Scientist: The target is a thioredoxin from Pseudomonadota: MDFLCDVGEADFEERVVARSHQVPVLVDIGAGWCGPCRVLTPLLERLAKEYGGAFVLANVDADENMKLAGRHKVRGFPTVIAYSRGGEIDRFHSAQTEGFLRRFIDGVIARHAAQAAGQLA

The starting minibinder is: DEEMTEEEFMREFEEFLDDFEQFFREMVANGEMNEEEYRRKFERYREAYLDYFEERFERERRR

The two are predicted to dock like this:
Amino acid sequence: MDFLCDVGEADFEERVVARSHQVPVLVDIGAGWCGPCRVLTPLLERLAKEYGGAFVLANVDADENMKLAGRHKVRGFPTVIAYSRGGEIDRFHSAQTEGFLRRFIDGVIARHAAQAAGQLA
Amino acid sequence: DEEMTEEEFMREFEEFLDDFEQFFREMVANGEMNEEEYRRKFERYREAYLDYFEERFERERRR
Repeated sequence: MDFLCDVGEADFEERVVARSHQVPVLVDIGAGWCGPCRVLTPLLERLAKEYGGAFVLANVDADENMKLAGRHKVRGFPTVIAYSRGGEIDRFHSAQTEGFLRRFIDGVIARHAAQAAGQLA
Repeated sequence: DEEMTEEEFMREFEEFLDDFEQFFREMVANGEMNEEEYRRKFERYREAYLDYFEERFERERRR
């Protein structure tokens, strides 16, 4: 699936930053020892499939990619960062309800589309 | 001007590291890791975060 991947330091620029010019990318930064991460990640994966490629989910294991977590100034797990057009446009942290996730995702998709249609600073 | 001073950059990293350390303390309090794991794991994250800063600062200096 092109909209669901595991990403690390070596391919982050290509699979997240560059990719976010075509489709929003949600970067899920977490760790296996983190209980809330084990709840959130499967939920995001299910939503990525349901949304059919309207956004890309990039899962990052922070224990294996500590510099990438540092780059994003991650202060706790899970942290989800939305990328659009090469840059971060929104983020949240900690476990969330499915309703919250849907609103977050819908907002990211809408902002991505709005930037393409008539970006105004 | 276009780049932060090293002191400003380090101050920003230290501020968010304080928040990140609180997250680890919560994990200890919740029983998801013990004190020994906390000390080792947080230290490794701290070192990796600082290493990222040094790499970025060096790259910008070469410009």

Where do they meet?

Colleague: Binder helix 1 lies along the target loop from Lys73 to Phe77 and reaches target Trp33, as does the binder's connecting loop. Helix 2 covers the target's helical stretch from Ala62 to Arg71. All structures and binding changes here come from a prediction model, not from measurement.

Scientist: What does M33L do in the binder's loop?

Colleague: It is expected to enhance affinity, so this mutant becomes the parent sequence. Both side chains rest against target Trp33, but branched, less flexible leucine may fit the indole ring better.

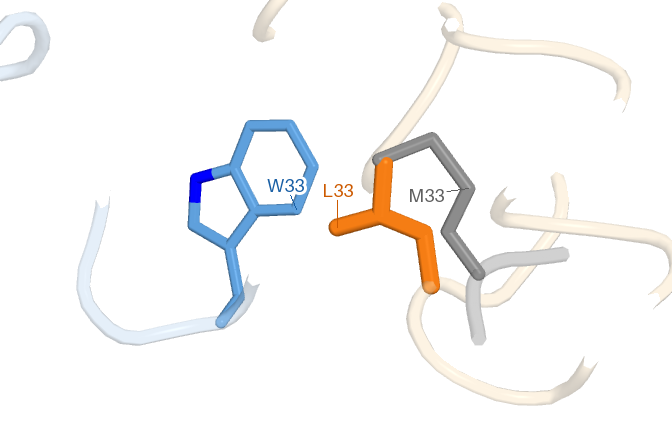
M33L beside target Trp33, with the old side chain gray, the new one orange and target residues blue. Only one of the repeated predictions is pictured each time, with dashes for its possible hydrogen bonds; some don't hold up in repeat predictions, and the text doesn't count them.

Scientist: And Y45N, in helix 2?

Colleague: Predicted affinity falls sharply. Tyr45 contacts target Ala62, Met66 and Phe77, and hydrogen-bonds to Asp63 and the backbone of Ala62 and Asp63. Asparagine is probably too short to do the same, and the mutant cannot be placed reliably.

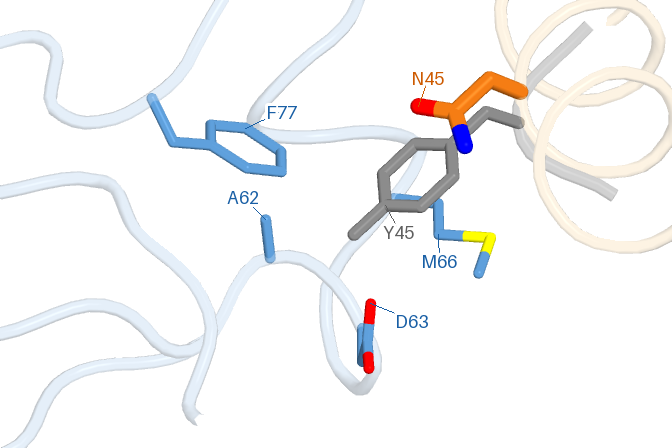
Y45N laid onto the earlier pose, near target Ala62, Asp63, Met66 and Phe77.

Scientist: How about Y49L, one turn along?

Colleague: That underperforms in silico. Tyr49 lies against target Ala69 and Gly70 and hydrogen-bonds to the Val74 backbone. Leucine cannot make that bond and only grazes the surface. A new contact between binder Tyr52 and Gly70 apparently doesn't compensate.

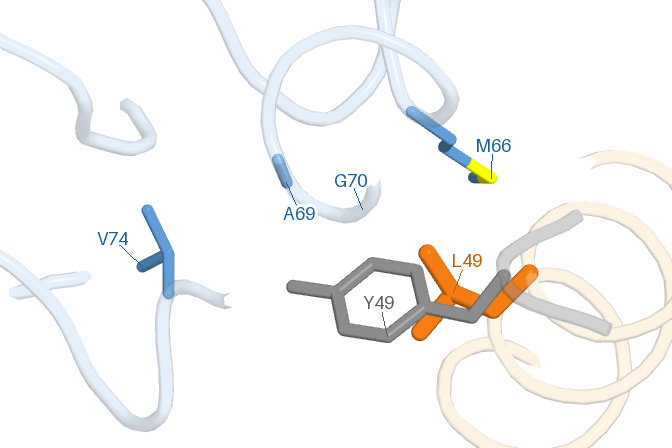
Y49L with target Met66, Ala69, Gly70 and Val74.

Scientist: What about F20M, in helix 1?

Colleague: It is expected to be a weaker binder. Phe20 spans target Arg75, Gly76 and Phe77, while methionine misses Gly76. A flat ring probably covers the exposed glycine backbone better.

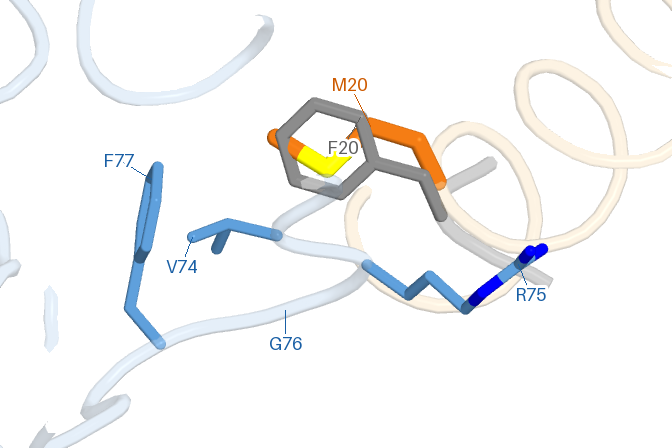
F20M against the target loop from Val74 to Phe77.

Scientist: Suppose D19N, L33I and Y45F come together?

Colleague: A large predicted loss, with no dependable binding pose. Asp19 gives up the charge that pairs with target Arg75, Tyr45 loses its hydrogen-bonding hydroxyl, and the side chain beside target Trp33 changes shape. Any of these could contribute.

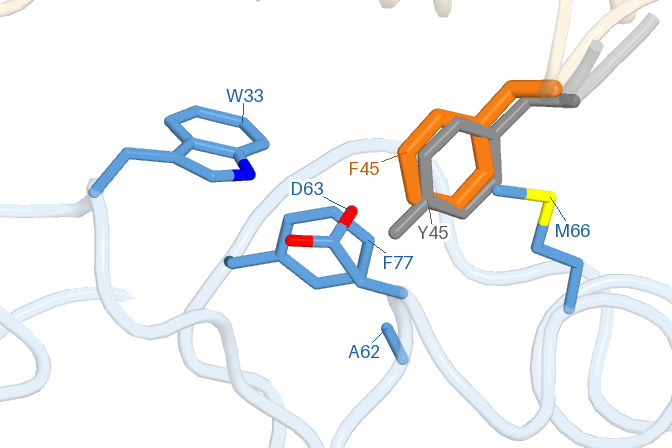
Y45F with target Trp33, Ala62, Asp63, Met66 and Phe77.

Scientist: And M4Q with D51E?

Colleague: Predicted affinity rises, and both carry forward. In the parent sequence, Asp51 only brushes target Lys67, whereas the longer glutamate lies against it and forms a salt bridge. That is a plausible cause, since position 4 makes no steady contact, but neither substitution is isolated.

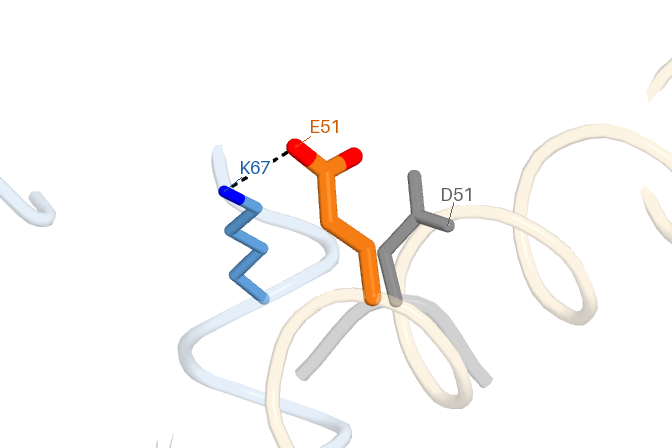
D51E beside target Lys67.

Scientist: What does E32F do in the loop?

Colleague: Predicted affinity is essentially unchanged, so the parent sequence stays. A hydrogen bond to the backbone of target Gly35 gives way to ring contacts with Gly35 and Pro36, apparently an even trade.

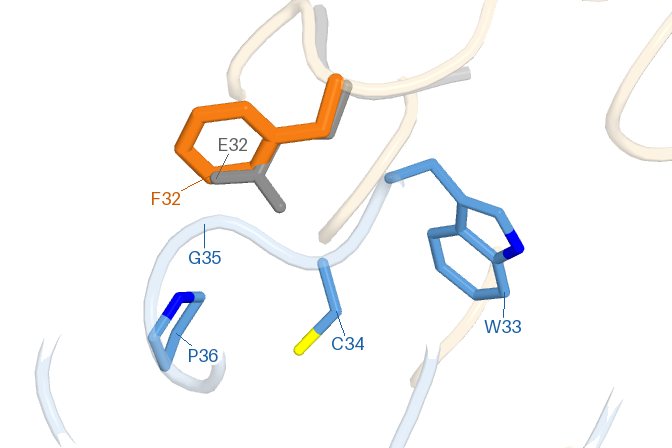
E32F with target Trp33, Cys34, Gly35 and Pro36.

Scientist: How do F23Y and A48S fare together?

Colleague: They are expected to reduce affinity greatly. Yet Tyr23 keeps the contacts with target Trp33, Gly76 and Phe77 and adds a hydrogen bond to the Phe77 backbone, while Ser48 still touches target Met66. The contacts don't explain the loss, though burying new hydroxyls may be costly.

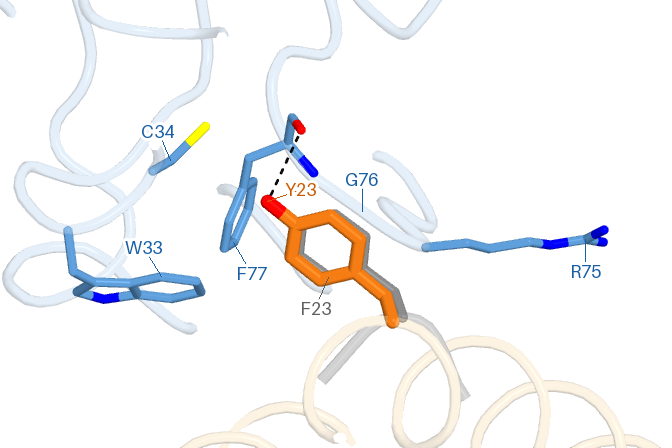
F23Y near target Trp33, Gly76 and Phe77.

Scientist: And E6Y, early in helix 1?

Colleague: It outperforms in silico and joins the parent sequence. Neither residue steadily touches the target, so the interface offers no explanation.

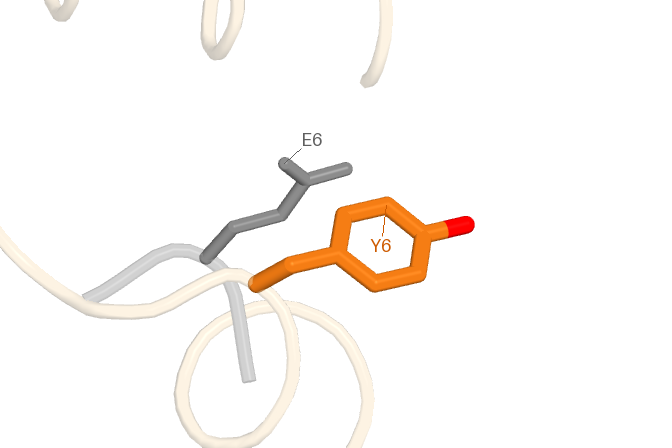
E6Y, with the old binder laid onto the new pose and no target residue close enough to draw.

Scientist: What about K41F, R44M and E55S, all in helix 2?

Colleague: This mutant is expected to be a much weaker binder, and its placement is uncertain. In the parent sequence, Lys41 touches target Trp33 and pairs with Asp63, Arg44 rests on target Met66, and Glu55 skims target Lys67. Losing the Asp63 salt bridge may matter, but the effects can't be separated.

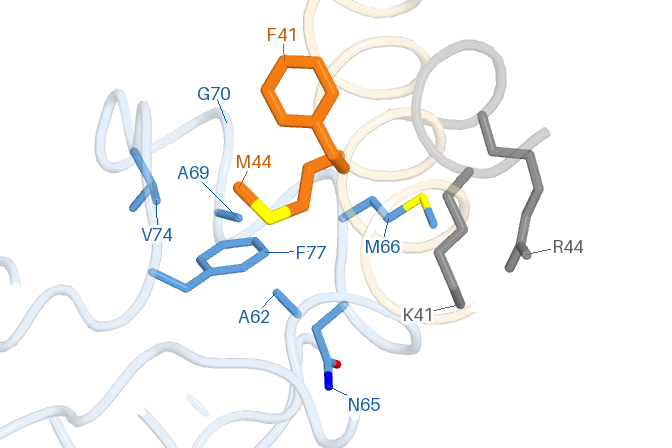
K41F and R44M laid onto the earlier pose, near target Ala62, Met66 and Phe77.

Scientist: And F20H, E51D and Y52Q?

Colleague: Predicted affinity falls steeply, and no convincing pose emerges. The substitutions put a polar ring against the target's Arg75 to Phe77 stretch, shorten the acid paired with target Lys67, and remove the ring lying on target Arg71. Each could plausibly hurt.

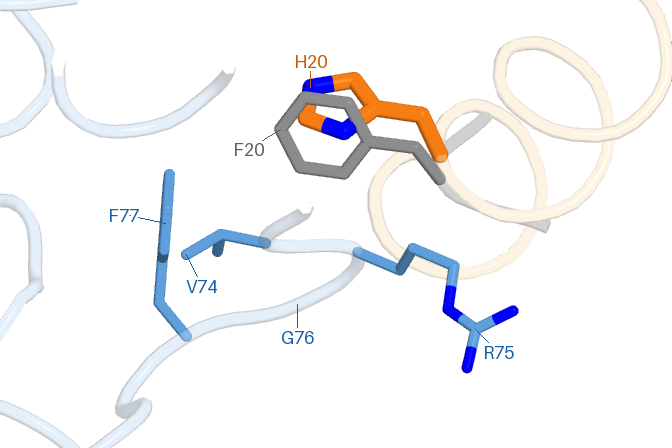
F20H laid onto the earlier pose, beside target Val74 to Phe77.

Scientist: What if L33M restores the original methionine?

Colleague: That is a predicted loss. The contact with target Trp33 persists, but the comparison again favors leucine, now in a different background.

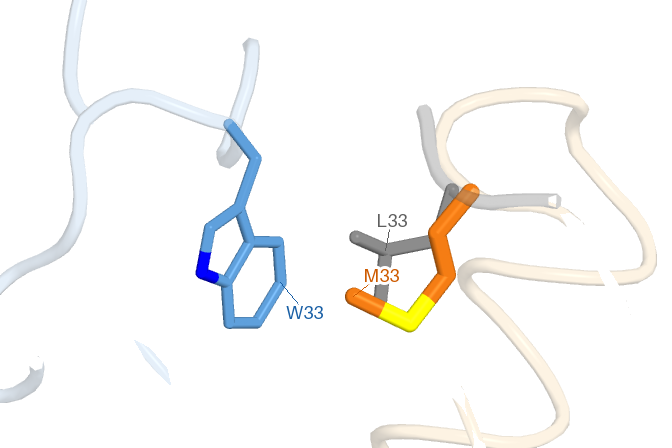
L33M beside target Trp33.

Scientist: How about F16E with F53T?

Colleague: The pair underperforms badly in silico. Glu16 gains a salt bridge with target Lys73 but loses the phenylalanine's contacts with Val74 and Arg75. Thr53 no longer reaches target Gly70 or Lys73. One charge pair seemingly cannot replace so much nonpolar contact, though either substitution could dominate.

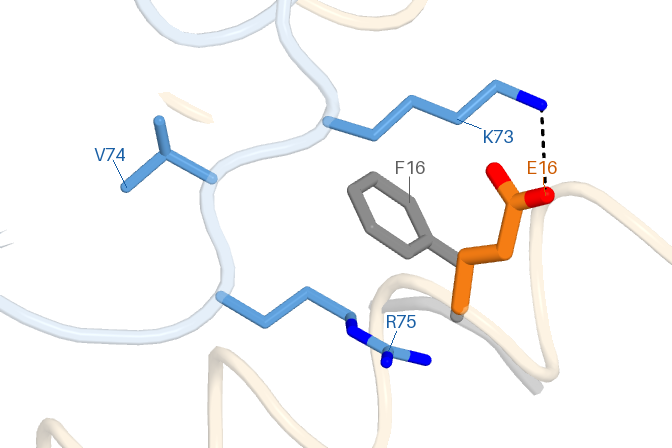
F16E with target Lys73, Val74 and Arg75.

Scientist: And F16L alone?

Colleague: It is expected to be a stronger binder and becomes the parent sequence. Leucine keeps target Lys73 and Arg75 while losing Val74, so more contact isn't the reason. It may simply sit more comfortably against their long aliphatic stems.

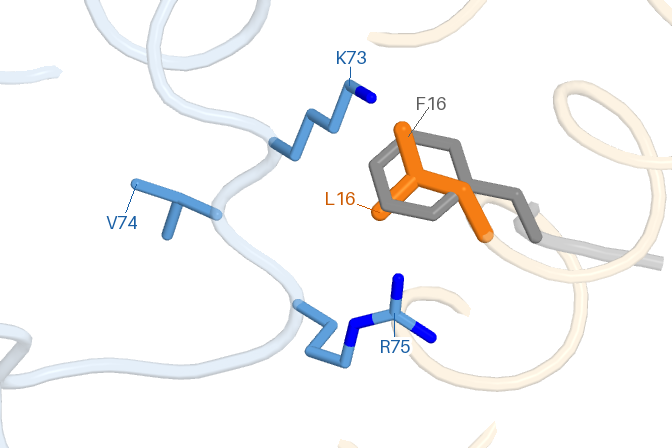
F16L with target Lys73, Val74 and Arg75.

Scientist: What does E47A do in helix 2?

Colleague: Predicted affinity holds level, and the substitution isn't kept. Neither side chain has a lasting contact with the target.

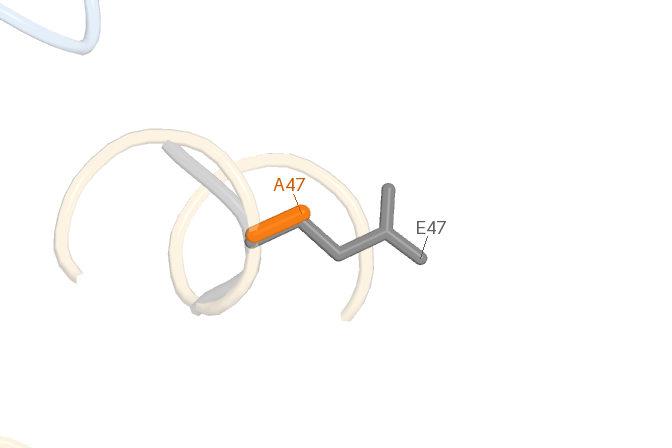
E47A, with no target residue close enough to draw.

Scientist: And E15D, in helix 1?

Colleague: There is no appreciable predicted change, so Glu15 stays. Either acid only grazes target Arg75, which may be why length matters little.

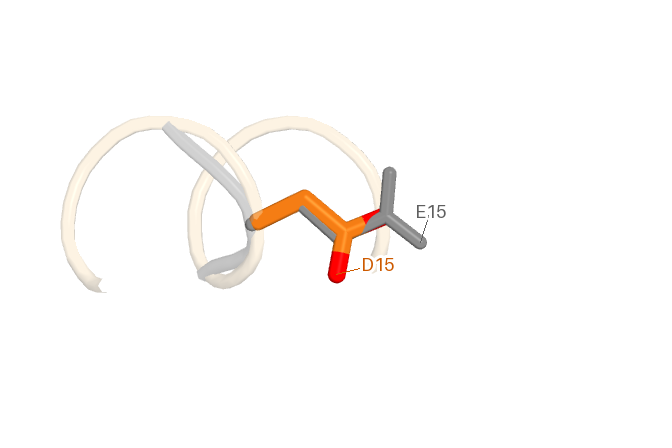
E15D, with no target residue close enough to draw.

Scientist: What if E15D is combined with E32F?

Colleague: That ties with the parent sequence in silico, and neither is kept. Here Glu32 has a salt bridge to target Arg38 as well as its Gly35 hydrogen bond. Phenylalanine trades both for contact with Gly35, while position 15 stays marginal.

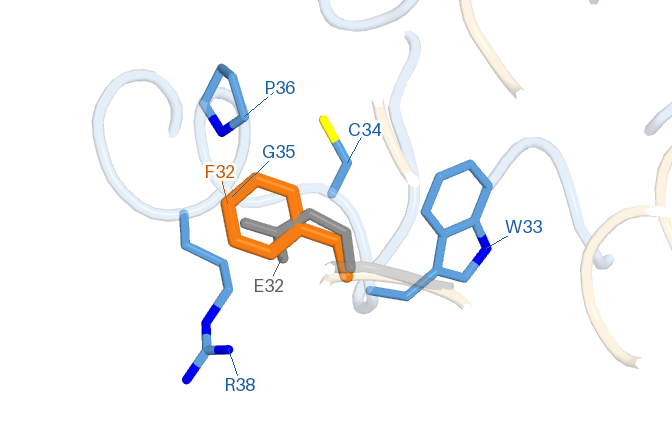
E32F near target Gly35, Pro36 and Arg38.

Scientist: And F9M, E32F and E60Q together?

Colleague: A predicted gain, and all three carry forward. Phe32 gives up the same polar bonds and covers target Gly35 and Pro36, while positions 9 and 60 make no steady contact. Elsewhere, binder Ala48 gains target Lys67 and binder Phe53 loses target Lys73. Since E32F alone was neutral earlier, it can't simply take the credit.

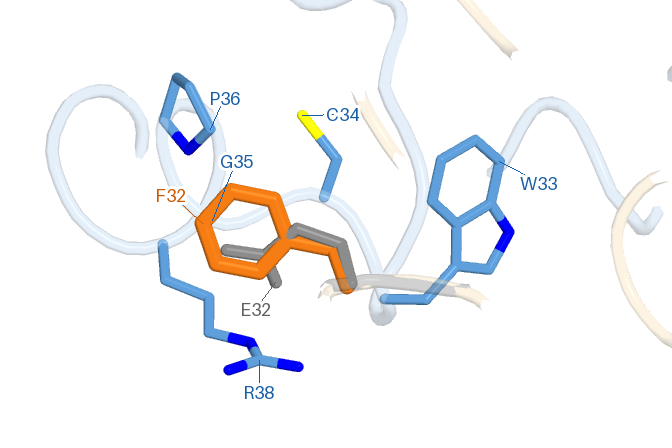
E32F with target Trp33, Gly35, Pro36 and Arg38.

Scientist: What about F20N?

Colleague: It is expected to reduce affinity, so Phe20 stays. Small, polar asparagine only skims target Val74, Arg75 and Gly76 and misses Phe77. As with methionine, the ring's coverage seems hard to replace.

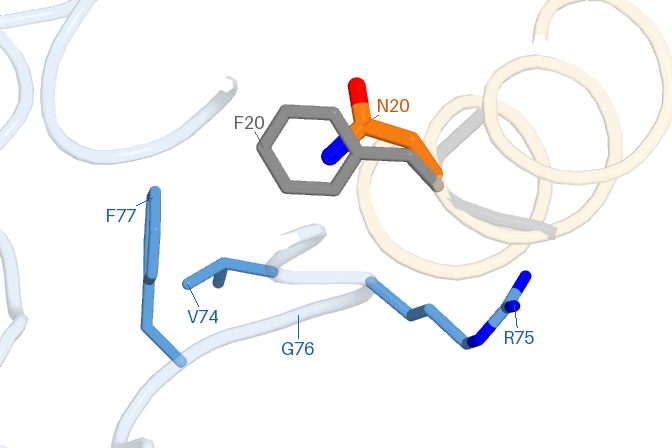
F20N against target Val74 to Phe77.

Scientist: Which design comes out best overall?

Colleague: The one carrying M4Q, E6Y, F9M, F16L, E32F, M33L, D51E and E60Q. Its interface is modelled with confidence, and it is expected to bind far more strongly than the start.

Its sequence is: DEEQTYEEMMREFEELLDDFEQFFREMVANGFLNEEEYRRKFERYREAYLEYFEERFERQRRR

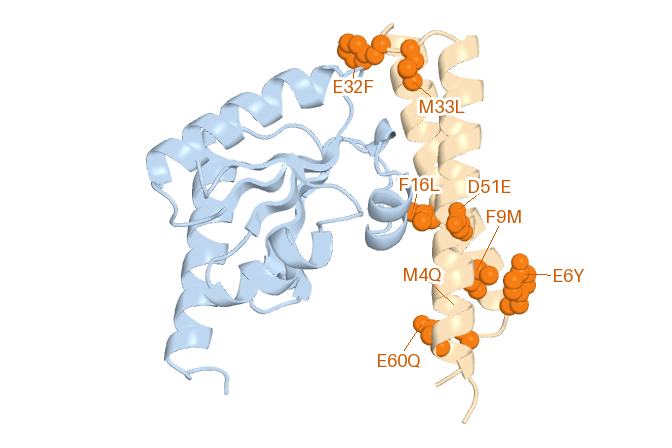
The final complex, with the target pale blue, the binder pale orange and side chains that differ from the start as orange spheres.

Scientist: So what does this target want from a binder?

Colleague: The predictions favor a nonpolar core with well-placed hydrogen bonds. Binder Phe20 and Phe23 cover target Gly76 and Phe77, while Phe23, Phe24, Met27 and Leu33 gather around target Trp33. Leucine is preferred to methionine at 33 and to phenylalanine at 16. Tyrosines at 45 and 49 supply both a ring and bonds to the target backbone.

Around that core, the best design pairs opposite charges: binder Glu12 with target Lys73, Asp19 with Arg75, Lys41 with Asp63, and Glu51 and Glu55 with Lys67. Their individual contributions remain untested. Binder positions 15, 32 and 47 tolerate the substitutions tried.

The predictions argue against replacing the rings at 20, 45 and 49 with smaller or nonaromatic side chains. Less certainly, because the evidence comes from combined substitutions, they discourage adding hydroxyls at 23 and 48 or trading nonpolar contact at 16 and 53 for polar groups.